Side-chain requirements for a minibinder against a Leptospira polyketide cyclase/dehydrase

The surface covered by the binder combines a helical face, where a tryptophan lies among charged residues, with neighbouring loops and strands that offer nonpolar side chains and exposed backbone. It belongs to the polyketide cyclase/dehydrase and lipid transport protein of Leptospira.

Target sequence: MSKTKNTKHISVTIPVAQKVAYEYLSEPKYFPEWASGLCKSISPLGNGEWSIDSPMGQLTAKFTDTNPYGILDHYVIFSPENISYNPLRIIENGEGSELIFTLFQTEGMTPEKFEEDSDWIKKDLEELKGILINKFAH

Starting minibinder, 71 residues: GEYEGLSEEELEAKIREALAYLRENGNSWYLFFENLFEILKEIKDEEERKRKLRRFLRWLRELIEAEKRRQ

Co-folded model of the target and the binder:
Amino acid sequence: MSKTKNTKHISVTIPVAQKVAYEYLSEPKYFPEWASGLCKSISPLGNGEWSIDSPMGQLTAKFTDTNPYGILDHYVIFSPENISYNPLRIIENGEGSELIFTLFQTEGMTPEKFEEDSDWIKKDLEELKGILINKFAH
Amino acid sequence: GEYEGLSEEELEAKIREALAYLRENGNSWYLFFENLFEILKEIKDEEERKRKLRRFLRWLRELIEAEKRRQ
Repeated sequence: MSKTKNTKHISVTIPVAQKVAYEYLSEPKYFPEWASGLCKSISPLGNGEWSIDSPMGQLTAKFTDTNPYGILDHYVIFSPENISYNPLRIIENGEGSELIFTLFQTEGMTPEKFEEDSDWIKKDLEELKGILINKFAH
Repeated sequence: GEYEGLSEEELEAKIREALAYLRENGNSWYLFFENLFEILKEIKDEEERKRKLRRFLRWLRELIEAEKRRQ
């Protein structure tokens, strides 16, 4: 078995300044605006953790502290044994930005499933791009 | 409540059906829901697992209804 996993970096170019996009995406109180199918509200639990109010009940998210590097990594905690890591970055691209998600091929995932998941992540990023354009582009 | 008369096999089949609908109709959170399904199936306590699966199915059905209204 490999000690590392196959990886895809899925990205979109967004005509919104990196700092503006980062400030919006990094603030947990705005999470329900771009993840509305997932949660209706979010509230702080302390220590960087937030309660996500979902129809399944409370989920816990842990967000990366505010930083100057465009790091938006976050964790969704389903249980102590089931934690989803979501590596997400937003970097400068000229006057705009590049939003980058890293997908790992987990153990047992077929190449076909891995490709399908990658395509779905691209769709998610394109939807988020549309939200950012609508809020902040001239 | 709703779905209480279903076996676990029947619940999982209905959940797969709901997930397939959301996939076909471009729901942007499909991968999150798929991952959550796998996690719920691994709950050890049978009563808790079935309760969570019923709640999850209800949630997926609400999302499908919302998608239908947007069409």

All structures and binding effects described here are inferred by computation, not measured. Each variant carries replacements in the binder and is compared with the reference, the best design so far. The first reference is the starting design, which has no reliable placement on the target.

(1) W59D exchanges a tryptophan in helix 3, whose contacts cannot be assigned, for aspartate. The resulting complex is predicted to be looser than with the reference. Its placement is also uncertain, so contacts cannot explain the result, although lost aromatic surface may contribute.

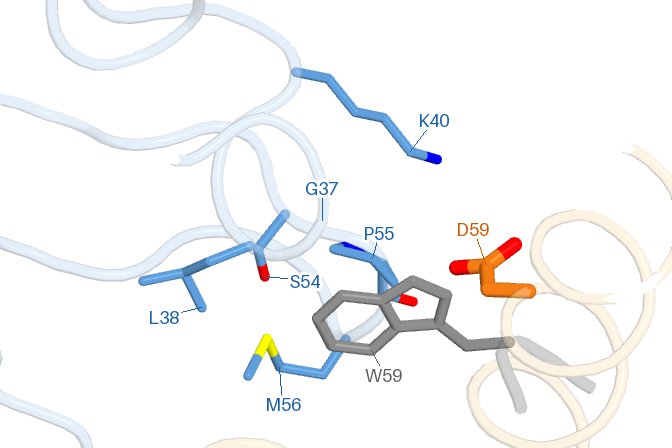
W59D, with the old side chain gray, the new one orange, and target residues including Gly37, Lys40 and Pro55 blue. Here and below, any dashes link polar atoms that lie close in one sampled model; the text goes by what most predictions agree on, which may be fewer bonds.

(2) L22F puts phenylalanine in place of a helix 1 leucine with no established partners. According to the model, it likely has no effect on binding. The pose stays unresolved, and Leu22 is retained.

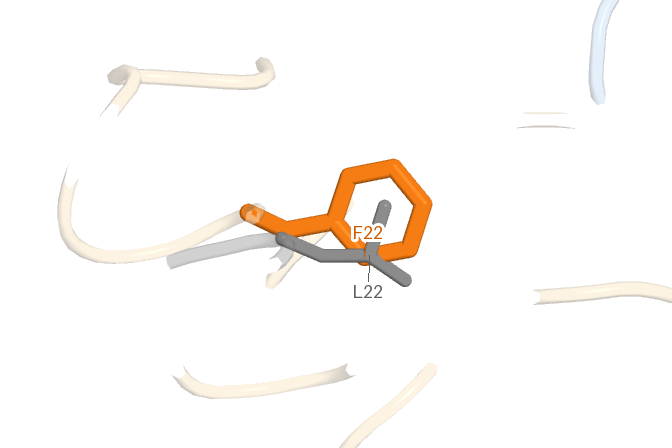
L22F, with no target residue near enough to be drawn.

(3) L63E introduces a charge at Leu63 in helix 3, whose contacts are likewise unknown. If tested, it is expected to come out level with the reference. No dependable pose emerges to interpret, and the leucine stays.

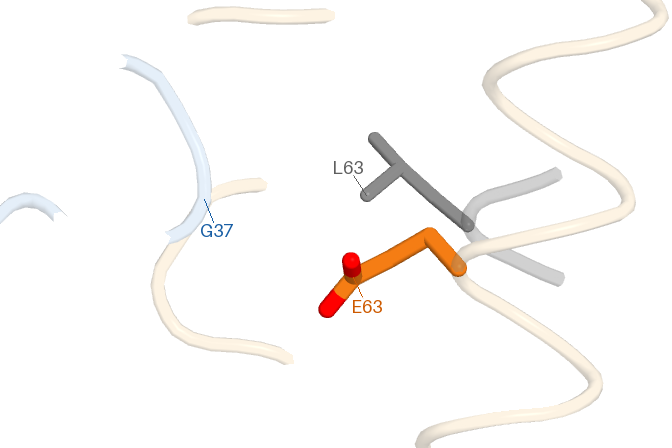
L63E beside target Gly37.

(4) R55H replaces an arginine in helix 3, again without assignable contacts, with histidine. This pushes predicted binding upward, and the variant becomes the reference. The binder now adopts a defined pose, with His55 hydrogen bonding to the backbone of target Ser54 and resting against Pro55, Met56 and Gly57. A compact polar ring probably fits this loop better than a long, charged chain.

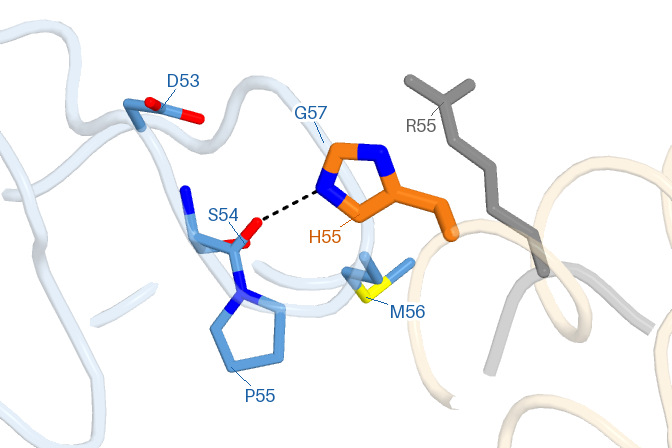
R55H with target residues Asp53 through Gly57.

(5) R23K, Y30G and K52A alter one residue in each helix. Arg23 forms a salt bridge with target Glu116 and, like Tyr30, lies against target Trp120, while Lys52 hydrogen bonds to the backbone of target Met56. The modelled complex is looser, and the variant is set aside. The pose shifts: Lys23 lacks the salt bridge, the Gly30 backbone bonds to target Asp124, and Ala52 only grazes Met56. The cost cannot be assigned to any one replacement.

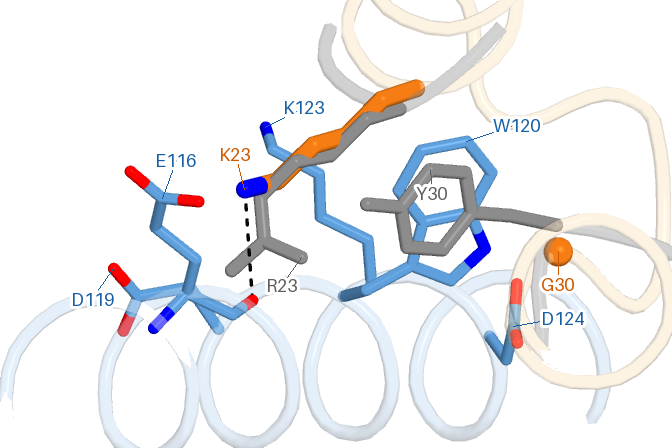
R23K and Y30G near target Glu116, Trp120 and Asp124, with the old binder laid onto the new pose.

(6) F56M changes a helix 3 phenylalanine that meets target Pro55 through packing and a backbone hydrogen bond. The model indicates enhanced binding, and the replacement is carried forward. The methionine keeps the bond but not the packing, while binder Trp29 gains contact with target Leu38, so the benefit may be indirect.

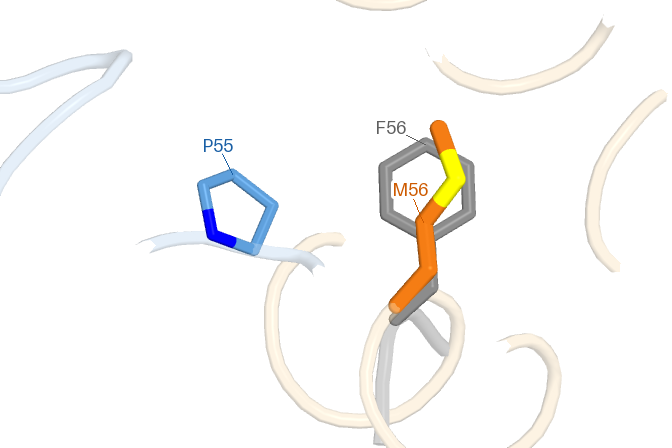
F56M beside target Pro55.

(7) H55L substitutes leucine for the histidine that engages target Ser54 through Gly57. In a test, it is predicted to fall far behind the reference. Leucine cannot form the side-chain hydrogen bond and scarcely reaches the loop, suggesting that nonpolar bulk is insufficient here. His55 is retained.

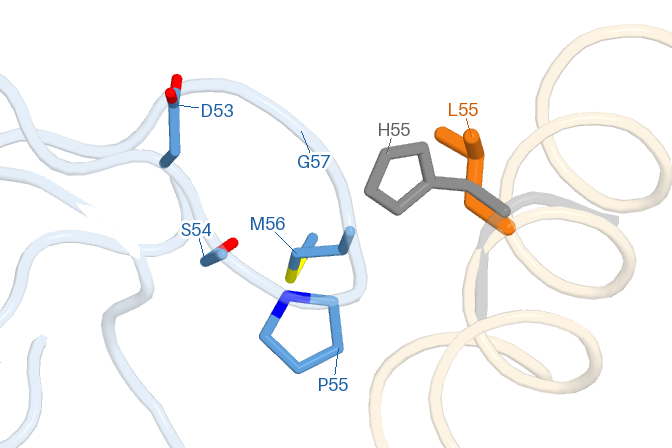
H55L with target residues Asp53 through Gly57.

(8) N27I, M56F and A66K are made together. Binder Asn27, in a loop, only brushes target Trp120; in helix 3, Met56 bonds through its backbone to target Pro55 and Ala66 has no lasting contact. The combination pushes computed binding sharply upward and becomes the reference. Phe56 trades that bond for packing, while Ile27 and Lys66 add no contacts. Elsewhere, binder Trp29 gains packing and a backbone hydrogen bond with target Asp124, and binder Phe33 reaches target Leu38. Better seating may explain the gain, but no single replacement can be credited.

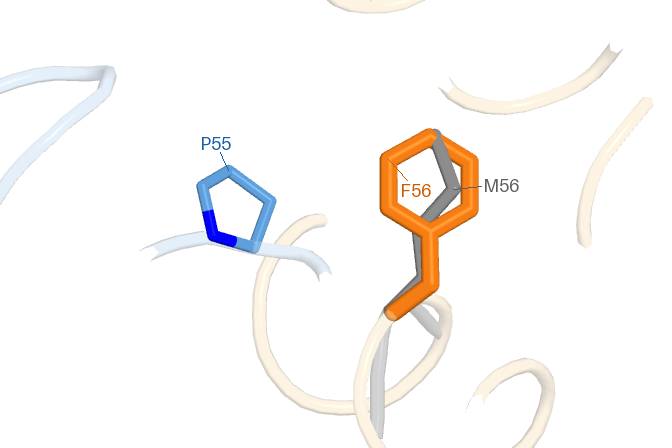
M56F beside target Pro55.

(9) L22V, I27F and W59G alter two residues at the fringe of target Trp120, along with Trp59, which spans target Gly37 to Lys40 and Asp53 to Pro55 and hydrogen bonds to the Gly37 backbone. The complex is predicted to be much looser, so the reference stands. Val22 and Phe27 remain peripheral, whereas Gly59 loses nearly all contact, making removal of the indole ring the likeliest cause.

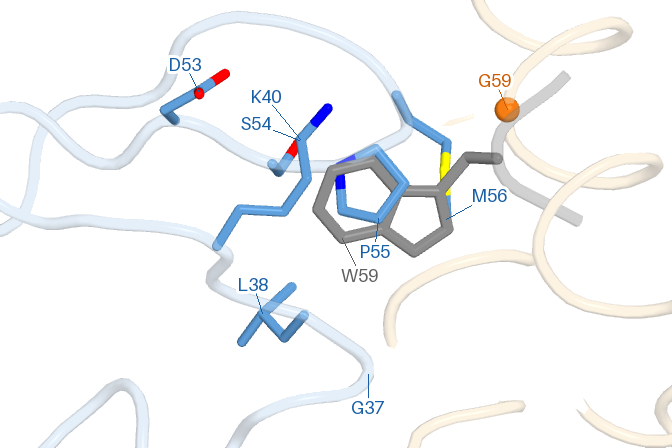
W59G among target residues including Gly37, Leu38, Lys40 and Pro55.

(10) R23K alone shortens the helix 1 residue paired with target Glu116. From the model, binding is likely unaffected, and Arg23 stays. Lysine preserves the salt bridge and touches target Trp120, so either positive side chain appears adequate.

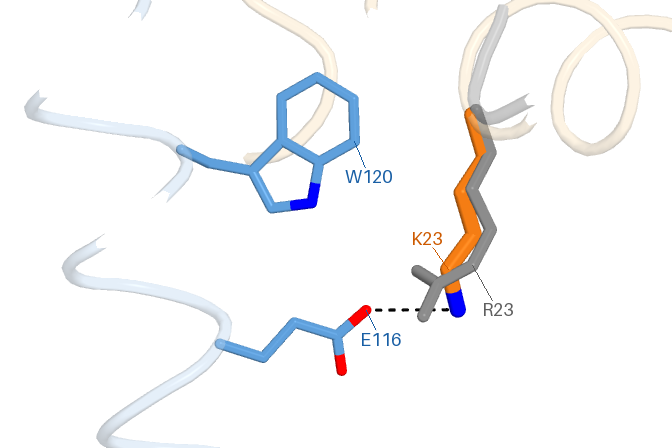
R23K with target Glu116 and Trp120.

(11) F33V shrinks a helix 2 residue that lies against target Gly37, Leu38 and Pro55. If tested, it is expected to trail the reference by a wide margin, and it is dropped. Valine reaches only Leu38, and binder His55 loses its bond to target Ser54. The phenyl ring probably serves to bridge the two target loops.

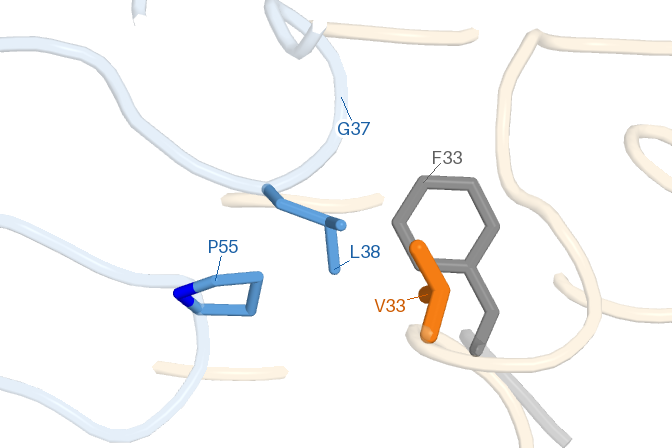
F33V with target Gly37, Leu38 and Pro55.

(12) R23K, W29S and W59Y change the partner of target Glu116, the loop tryptophan contacting target Ala35, Leu38 and Asp124, and the broadly packed Trp59. Together they push predicted binding steeply downward, and none is kept. Lys23 holds the salt bridge, but Ser29 makes only glancing contact, and Tyr59 covers less surface despite bonding to target Gly37. Since R23K alone is neutral, the tryptophan replacements are the probable cause.

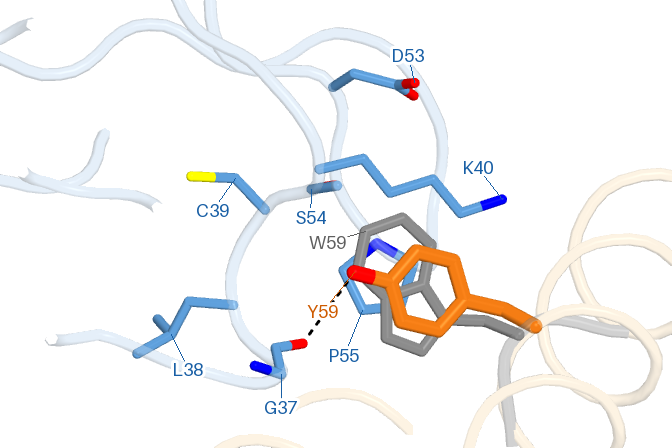
W59Y with target Gly37 through Lys40 and Asp53 through Pro55.

(13) F33E, L36F and I39R remodel the nonpolar face of helix 2. Phe33 bridges the target loops, Leu36 touches target Pro55, Met56 and Phe78, and Ile39 shares the latter two. The computed complex is far looser, leaving the reference unchanged. Glu33 has no persistent contact, Phe36 keeps only Met56, and Arg39 only Phe78. Charges plausibly suit this nonpolar patch poorly, although the effects are not separated.

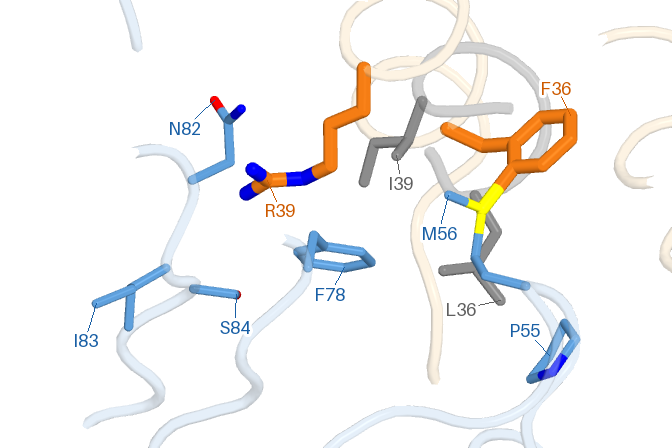
I39R and L36F near target Pro55, Met56, Phe78 and Asn82.

(14) W59M puts a flexible chain in place of the indole lying across the target segments around Gly37 and Pro55. The model suggests greatly diminished binding, and Trp59 remains. The variant can no longer be placed reliably, consistent with the broad, hydrogen-bonding ring acting as an anchor.

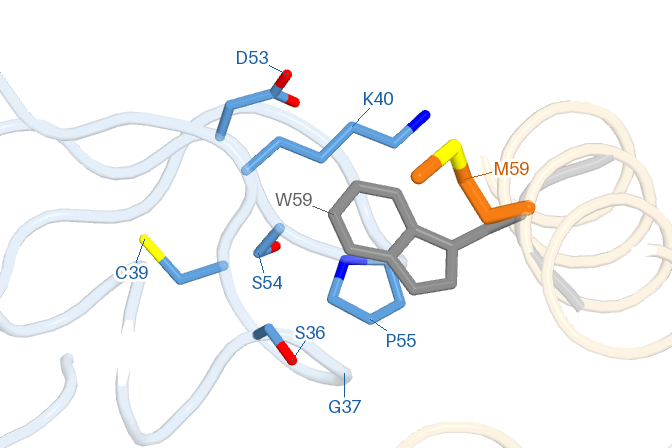
W59M laid onto the earlier design's pose, near target Gly37, Lys40 and Pro55.

(15) Y30G alone removes the helix 2 ring that rests on target Trp120. Were it tested, the prediction places it far behind the reference, so Tyr30 is kept. Glycine hardly meets Trp120, and binder His55 loses contact with target Gly57. Lost aromatic packing and a more flexible helix may both contribute.

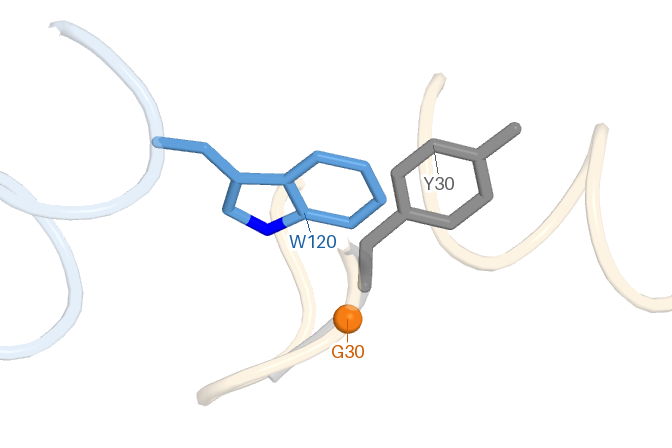
Y30G beside target Trp120.

(16) Y30W enlarges the same ring facing target Trp120. In essence, predicted binding does not move, and tyrosine is retained. Trp30 maintains the packing while contacts elsewhere are both gained and lost, suggesting that either aromatic residue suffices.

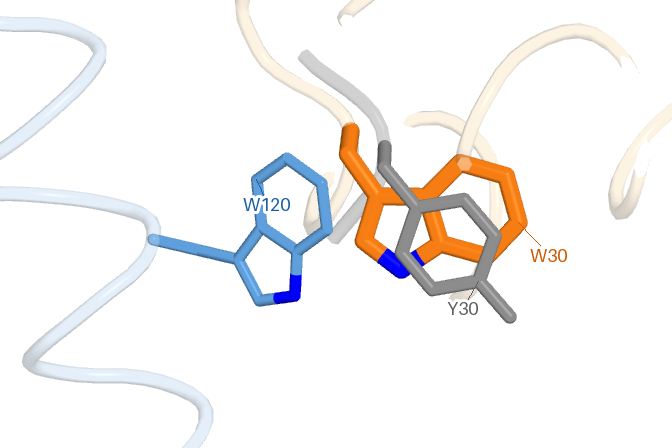
Y30W beside target Trp120.

(17) Y30G, E34S and W59Y alter the ring on target Trp120, the indole across the target loops, and Glu34 of helix 2, which pairs with target Lys113 but sits near the like-charged Asp117. The modelled complex is much looser, and the variant is discarded. In a shifted pose, Gly30 bonds to target Asp124, Ser34 bonds to Lys113 and Asp117, and Tyr59 retains only target Pro55. The new hydrogen bonds apparently cannot offset the lost aromatic packing.

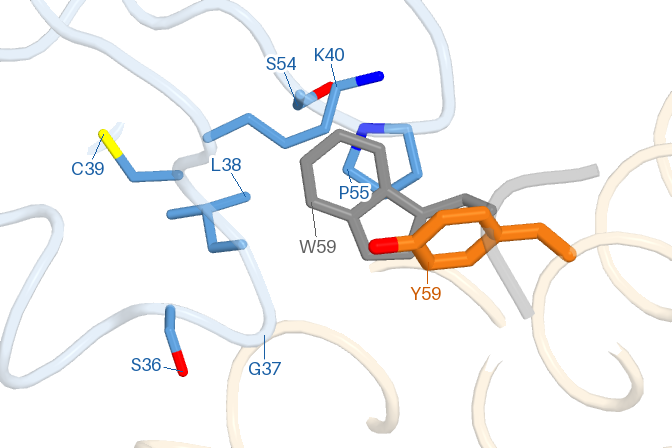
W59Y among target residues including Gly37, Lys40 and Pro55.

(18) I39Q places an amide where a helix 2 isoleucine meets target Met56 and Phe78. By the model's account it likely diminishes binding, so Ile39 stays. Glutamine keeps Phe78 and hydrogen bonds to target Asn82, but loses Met56, a nonpolar contact that seems to be worth more.

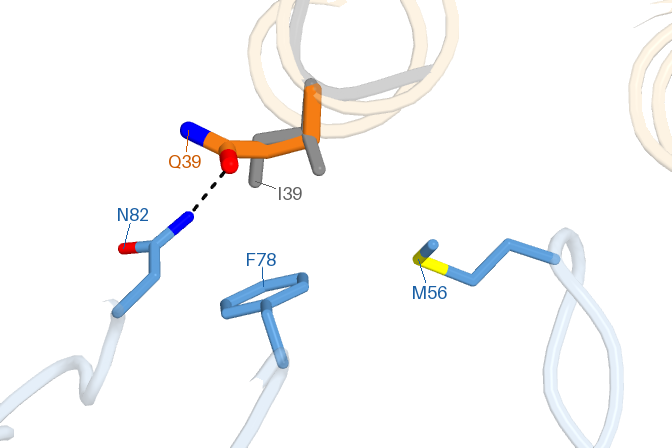
I39Q with target Met56, Phe78 and Asn82.

(19) L31S exchanges a helix 2 leucine, set against target Asp117 and Ile121, for serine. If tested, it is expected to come out ahead, and it becomes the reference. Ser31 contacts target Asp117 and Trp120, while binder Ser28 moves from packing to hydrogen bonding with target Glu127. A small polar residue may sit more comfortably against this acidic helix.

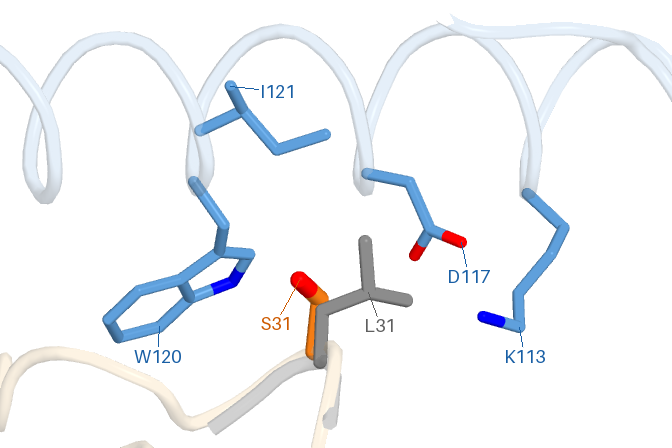
L31S with target Lys113, Asp117, Trp120 and Ile121.

The best design overall is variant 19, which is predicted to bind far better than the start and has a confidently modelled interface. It carries N27I, L31S, R55H and A66K, with position 56 returned to phenylalanine.

Final sequence: GEYEGLSEEELEAKIREALAYLRENGISWYSFFENLFEILKEIKDEEERKRKLRHFLRWLRELIEKEKRRQ

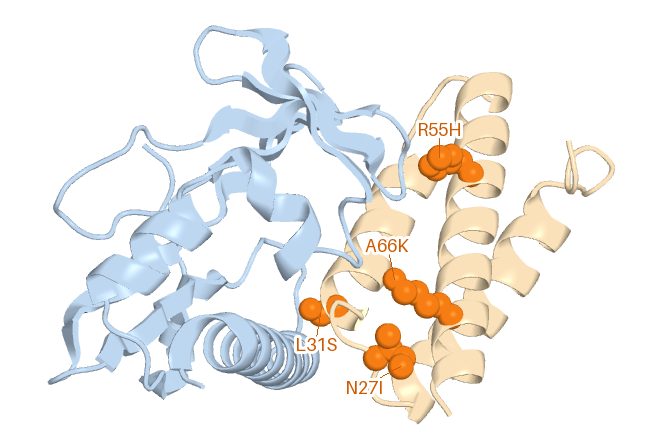
The final complex, with the target pale blue, the binder pale orange, and side chains differing from the start shown as orange spheres.

The predictions favor a binder that covers the target loops around Gly37 and Pro55 with rings: tryptophan at binder position 59, phenylalanine at 33 and histidine at 55, with the tryptophan and histidine also bonding to exposed backbone. Binder Trp29 probably supports them, although it is never varied alone. Nonpolar residues at binder positions 36 and 39 suit target Met56 and Phe78. At binder position 56, methionine is favored in the only isolated comparison, even though the best design has phenylalanine.

Along the target helix, the predictions favor tyrosine or tryptophan at binder position 30 against Trp120, serine over leucine at 31, and either arginine or lysine at 23 opposite Glu116. They disfavor smaller or nonaromatic substitutes at 30, 33, 55 and 59, and polar or charged residues on the nonpolar face of helix 2, even where these offer a new hydrogen bond.